Client: The target is protein GlcG from Pseudomonadales: MHNRPVLDGNDIDQMLNAATREALANGWAVSVALVDEGGHLLAFRRLPGASPSSARIAIDKARSAALTRRPTRFFADMLAAGELGAGSLHGVIPMGGGLPVLHGEHALGGIAASGVKSEFDVLIAAAGLAALSLEQFP

The starting nanobody, numbered sequentially along its chain, is: QVQLQESGGGLVQPGGSLRLSCAASGDVSSIDIMGWYRQSPGKQRELVATIDSDGSTYHVYSVKGRFTISRENAKNAWYLQMNSLKPEDTGVYYCHALTKLGLRSWGQGTQVTVSS

A model of the two together, with the target as the first chain:
Amino acid sequence: MHNRPVLDGNDIDQMLNAATREALANGWAVSVALVDEGGHLLAFRRLPGASPSSARIAIDKARSAALTRRPTRFFADMLAAGELGAGSLHGVIPMGGGLPVLHGEHALGGIAASGVKSEFDVLIAAAGLAALSLEQFP
Amino acid sequence: QVQLQESGGGLVQPGGSLRLSCAASGDVSSIDIMGWYRQSPGKQRELVATIDSDGSTYHVYSVKGRFTISRENAKNAWYLQMNSLKPEDTGVYYCHALTKLGLRSWGQGTQVTVSS
Repeated sequence: MHNRPVLDGNDIDQMLNAATREALANGWAVSVALVDEGGHLLAFRRLPGASPSSARIAIDKARSAALTRRPTRFFADMLAAGELGAGSLHGVIPMGGGLPVLHGEHALGGIAASGVKSEFDVLIAAAGLAALSLEQFP
Repeated sequence: QVQLQESGGGLVQPGGSLRLSCAASGDVSSIDIMGWYRQSPGKQRELVATIDSDGSTYHVYSVKGRFTISRENAKNAWYLQMNSLKPEDTGVYYCHALTKLGLRSWGQGTQVTVSS
């Protein structure tokens, strides 16, 4: 058996807060979700004005990124290139806005936003991701 | 890694123009979205404009019609043309790169001051 790193409560709070600050600074009304390496919910925040549908979509994007270890944009690009099977992959969300949380060779989870244009969703997620990388990466 | 260097900031009167430049080096092929952010005194850094790898652009409402983001592929350079500048456009402007893996890189910032 091996030891593996996991997100702790401080990591989760810092990531969620950084993503929230990015969204609020730009007036983006979104839901933000953070999941563990198995795709199970760790934290969630629906900002004022975010549509109800953004809540589930943010969670699903975060899960997709965690389980595939790829940005959700990767699968959106596959569809755009005519690789239509990307839309049928189980548990995959082929829409930008979800990012894997990686540390060395380990997948720690996923972070995502939903509620605005997908390129802004991914900027929000990236702001949350950057809060973690400052402490643990070379 | 992606390294970014901004230039073109300065002091300008209201109604004037500036062109900001951002030169990228390092792992430039990894860039997914380039953008300009600004930080006004006492405020958080906020998005101004983006351009993606397909050339699609976005400008925030407050600068729409006045600012234009563009790229010059041959030079690995991105630009922000700022016209009809207003005092509220004053701030430090940062070039920002988002890689395909979601990693962020920032330039050092360039000051833009709009005052009479």

Consultant: All structures and binding effects here are computed predictions, not laboratory measurements.

Client: What happens on changing the binder's glycine 102 to methionine, in CDR3?

Consultant: That design ranks far worse than the start. Gly102 only brushes the target's Leu99, Ala126 and Leu129, and with methionine the complex cannot be placed reliably. A long side chain may not fit here.

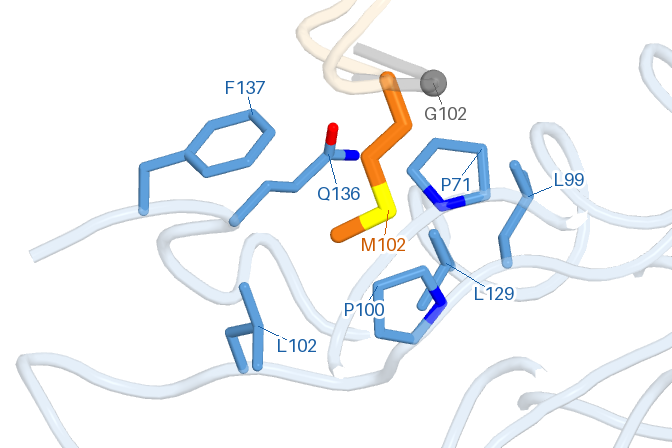
Glycine 102 to methionine near target Leu99, Pro100 and Leu129, with the old side chain gray, the new one orange and target residues blue. Only one of the repeated predictions is pictured each time, with dashes for its possible hydrogen bonds; the text counts only contacts that most of the models share.

Client: And glycine 102 to arginine?

Consultant: It is predicted to diminish binding greatly. Again no dependable pose emerges. The loop may need glycine's small size or backbone flexibility.

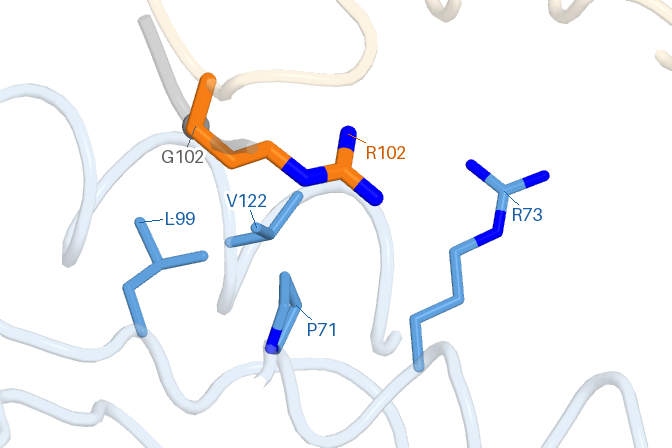
Glycine 102 to arginine, with target Pro71, Arg73, Leu99 and Val122.

Client: Next door, what about leucine 103 to arginine?

Consultant: This design ranks better and becomes the incumbent. Neither residue holds a consistent contact with the target, so the contacts leave the gain unexplained.

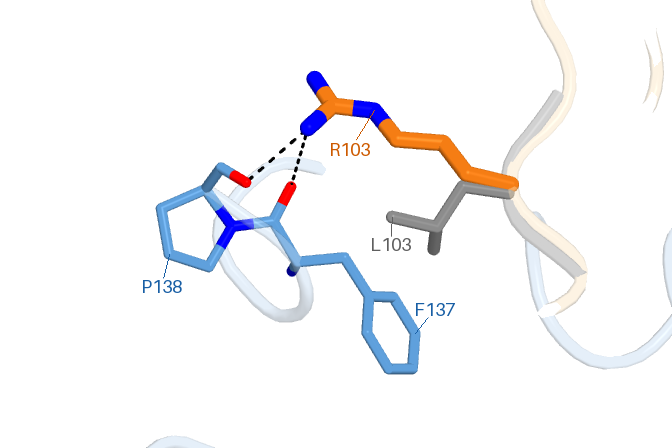
Leucine 103 to arginine, with target Phe137 and Pro138.

Client: Keeping Arg103, how does aspartate 32 to leucine fare in CDR1?

Consultant: Expect a much weaker binder. Asp32 forms a salt bridge with the target's Arg73. Leucine still rests against that arginine but cannot pair with its charge, which probably accounts for the drop.

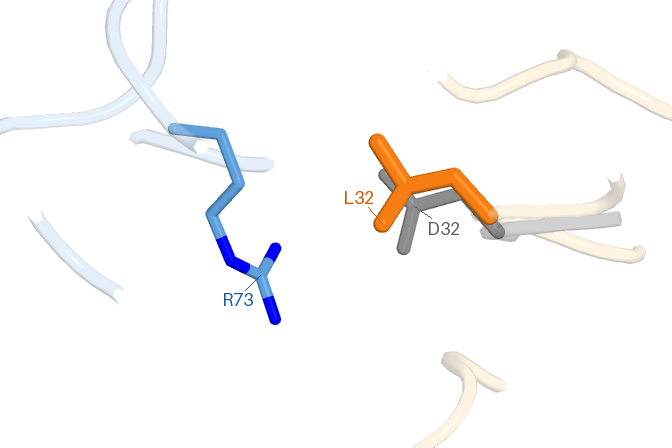
Aspartate 32 to leucine, with target Arg73.

Client: Back in CDR3, what does arginine 104 to lysine do?

Consultant: The replacement is expected to reduce affinity sharply. Arg104 lies across the target's helical Ala126 and Ala127 and makes a salt bridge with Glu22. Lysine keeps the alanine contacts but loses the bridge, suggesting that positive charge needs arginine's reach and broad hydrogen-bonding tip here.

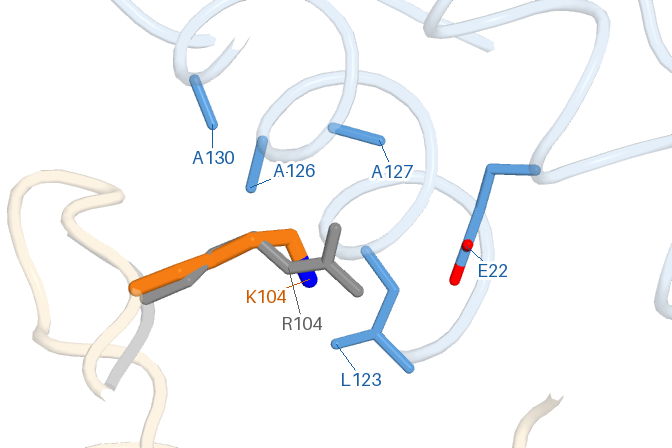
Arginine 104 to lysine, with target Glu22, Ala126 and Ala127.

Client: How about glycine 102 to leucine?

Consultant: It ranks far below the incumbent. Leucine does nestle against the target's Pro71, Leu99, Pro100 and Leu129, but its neighbors pay. Binder Leu98 trades target Val122 for Ala126, binder Leu101 leaves Pro71, and Arg104 loses its bridge to Glu22. Bulk here seems to displace the loop.

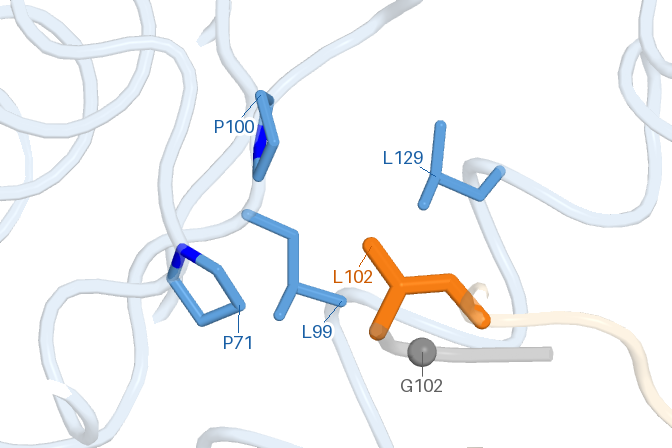
Glycine 102 to leucine, with target Pro71, Leu99, Pro100 and Leu129.

Client: And arginine 104 to serine?

Consultant: Predicted binding is greatly diminished. Short, neutral serine only grazes the target's Ala126, giving up both the Glu22 salt bridge and arginine's close fit along the helix.

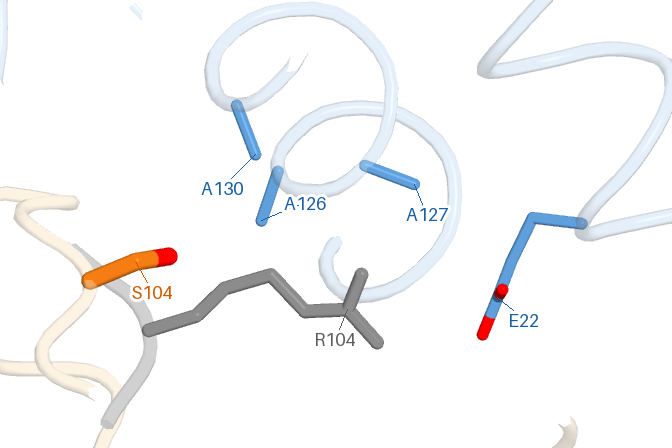
Arginine 104 to serine, with target Glu22, Ala126 and Ala127.

Client: In CDR2, what comes of threonine 50 to arginine?

Consultant: The design is expected to be a far weaker binder. Thr50 has just a glancing contact with the target's Leu123. Arginine reaches Glu119 and Phe120 but forms no salt bridge, while binder Ile33 loses its contact with Glu119. The larger residue may be crowding its neighbor out.

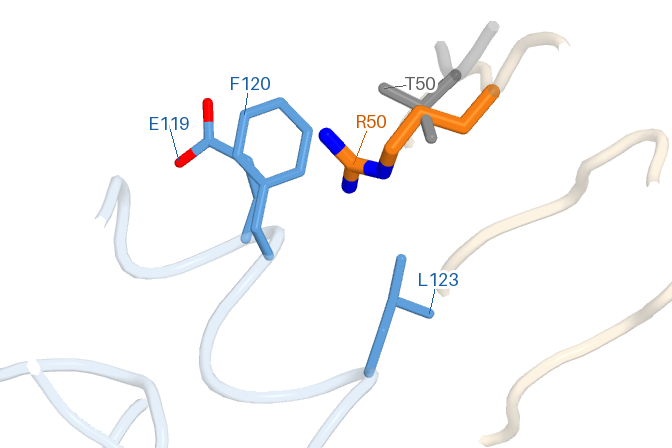
Threonine 50 to arginine, with target Glu119, Phe120 and Leu123.

Client: What about arginine 104 to methionine?

Consultant: It ranks much worse. The binder adopts a different pose, with methionine against the target's Ala126 and Leu129 and no bridge to Glu22. Lysine, serine and methionine all lose that bridge, so it probably helps anchor the nanobody.

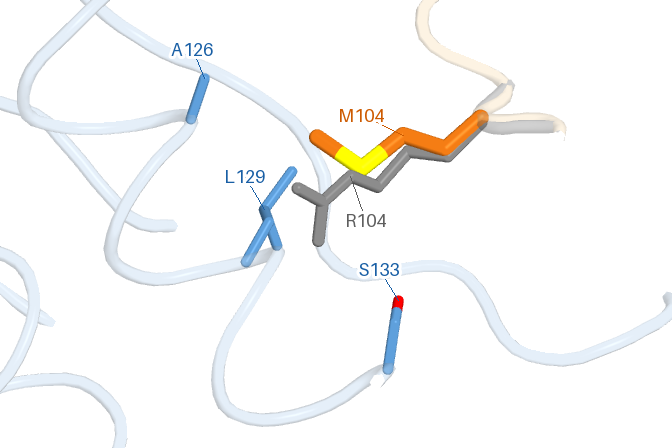
Arginine 104 to methionine, with target Ala126, Leu129 and Ser133 and the old binder superimposed on the new pose.

Client: How does arginine 103 to serine compare?

Consultant: This is expected to reduce affinity, so Arg103 stays. Neither side chain engages the target persistently, and the contacts offer no reason for the difference.

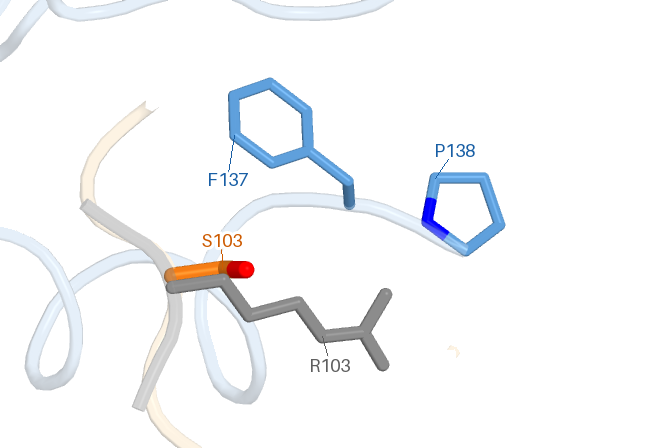
Arginine 103 to serine, with target Phe137 and Pro138.

Client: What of leucine 101 to tyrosine, also in CDR3?

Consultant: It is predicted to boost binding, making this the new incumbent. Leucine leans only on the target's Pro71. Tyrosine keeps that contact, extends to target Pro100 and Leu102, and hydrogen-bonds to Arg70. A broad ring with a polar tip appears well suited to this nonpolar patch bordered by arginine.

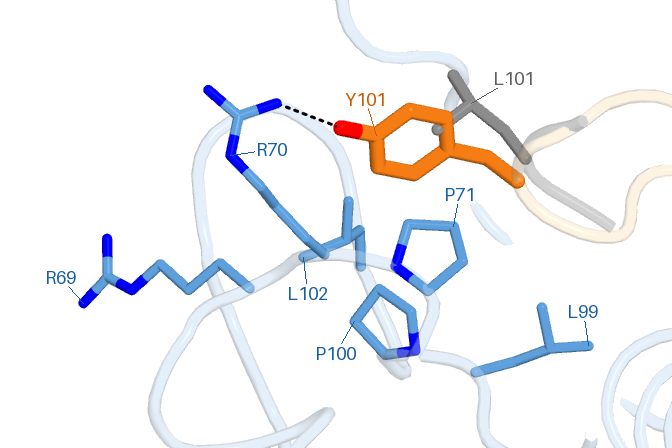
Leucine 101 to tyrosine, with target Arg70, Pro71, Pro100 and Leu102.

Client: From there, tyrosine 101 to arginine?

Consultant: The ranking is far worse. Arginine merely skims the target's Pro71, Leu99 and Phe137, losing the ring's snug fit and the hydrogen bond. Positive charge may also be unwelcome near target Arg70.

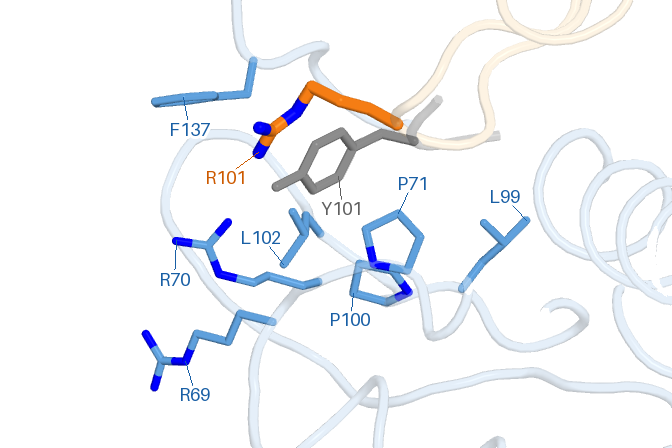
Tyrosine 101 to arginine, with target Arg70, Pro71, Leu99 and Phe137.

Client: And arginine 103 to valine?

Consultant: That should give a much weaker binder, according to the predictions. With Tyr101 present, Arg103 is modelled hydrogen-bonding to the backbone of target Leu102 and Leu134. Valine makes no lasting contact, and Tyr101 also comes away from target Pro71, Pro100 and Leu102. Arginine may help seat the loop, which could be why leucine, serine and valine all trail it.

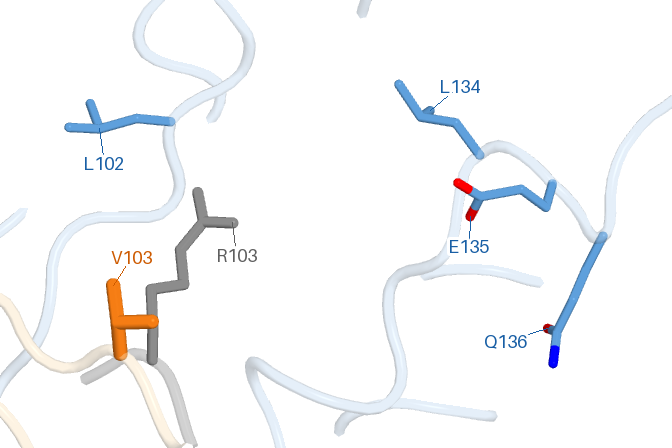
Arginine 103 to valine, with target Leu102, Leu134, Glu135 and Gln136.

Client: Earlier in CDR3, what does leucine 98 to aspartate do?

Consultant: Expected affinity is greatly reduced. Leu98 sits against the target's Val122, whereas the aspartate design has no trustworthy pose. Pressing a charge against this hydrophobic stretch of helix is probably costly.

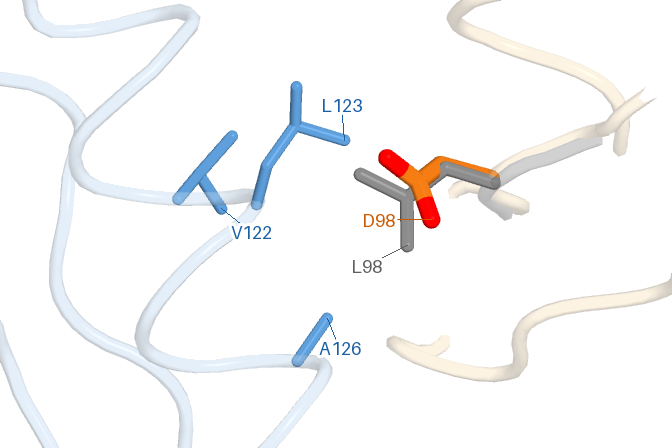
Leucine 98 to aspartate, with target Val122, Leu123 and Ala126 and the variant superimposed on the earlier pose.

Client: In CDR2, how does tyrosine 58 to tryptophan fare?

Consultant: It is expected to enhance affinity, and the design takes over as incumbent. Both rings lie against the target's Phe120, so no new partner explains the gain. Tryptophan's larger surface may simply cover that phenylalanine better.

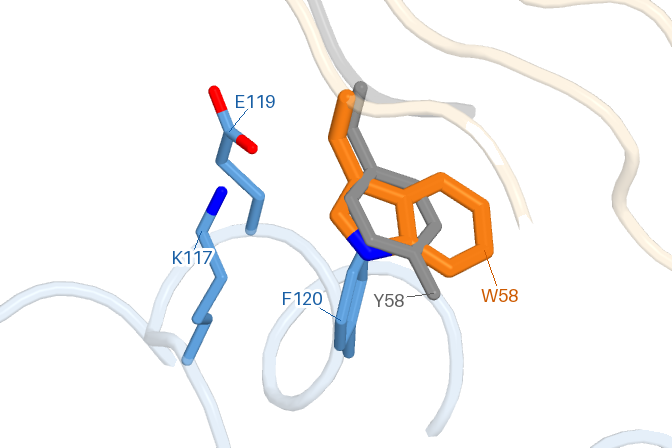
Tyrosine 58 to tryptophan, with target Lys117, Glu119 and Phe120.

Client: And tyrosine 101 to tryptophan?

Consultant: The two designs rank about level, so Tyr101 stays. In this background, either ring contacts the target's Arg70, Pro71, Pro100, Leu102 and Pro138. Tyrosine's earlier hydrogen bond is not evident, suggesting that aromatic surface matters more than the hydroxyl.

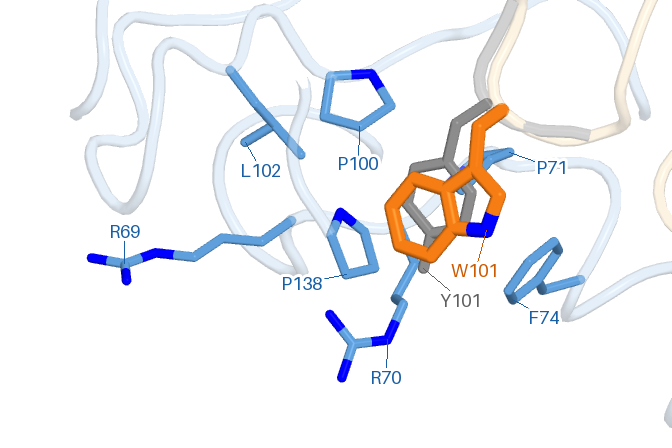
Tyrosine 101 to tryptophan, with target Arg70, Pro71, Pro100, Leu102 and Pro138.

Client: Which design is best overall?

Consultant: The one combining leucine 103 to arginine, leucine 101 to tyrosine and tyrosine 58 to tryptophan. It ranks far better than the start, and its interface is predicted with confidence. Its sequence is: QVQLQESGGGLVQPGGSLRLSCAASGDVSSIDIMGWYRQSPGKQRELVATIDSDGSTWHVYSVKGRFTISRENAKNAWYLQMNSLKPEDTGVYYCHALTKYGRRSWGQGTQVTVSS

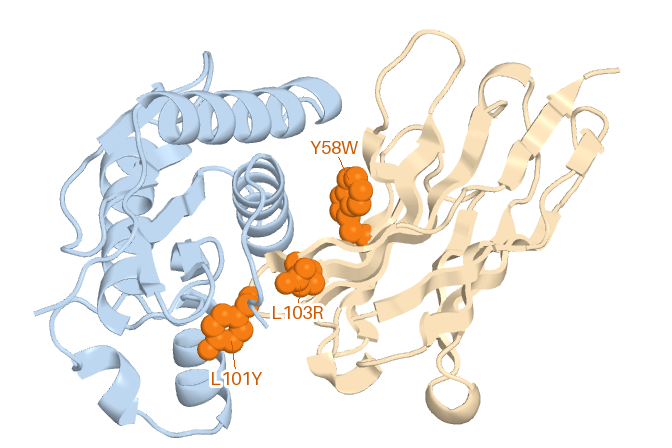
The final complex, with the target pale blue, the binder pale orange and side chains that differ from the start as orange spheres.

Client: So what does this target want from a binder?

Consultant: The predictions favor salt bridges from binder Asp32 to target Arg73 and from binder Arg104 to target Glu22, along with close nonpolar contacts. On the binder, that means hydrophobic Leu98 against target Val122 and Leu123, tryptophan at 58 against Phe120, and tyrosine or tryptophan at 101 over the patch around Pro71 and Pro100. Arginine is preferred at 103, though its partner varies between models. In the final design it lies against target Phe137 and hydrogen-bonds to its backbone.

Other binder contacts persist but are untested: Ile33 meets target Glu119, framework Tyr37 hydrogen-bonds to Glu22, and framework Leu47 makes a backbone hydrogen bond with Asn26 while touching Trp28, Phe120 and Leu123. Binder Asp52 remains near the like-charged target Glu119, also untested.

The predictions argue against bulk in place of binder Gly102, arginine at 50 or 101, aspartate at 98, and giving up either salt bridge, even for a residue as similar as lysine at 104. Extra contacts appear to be a poor bargain when they dislodge existing ones.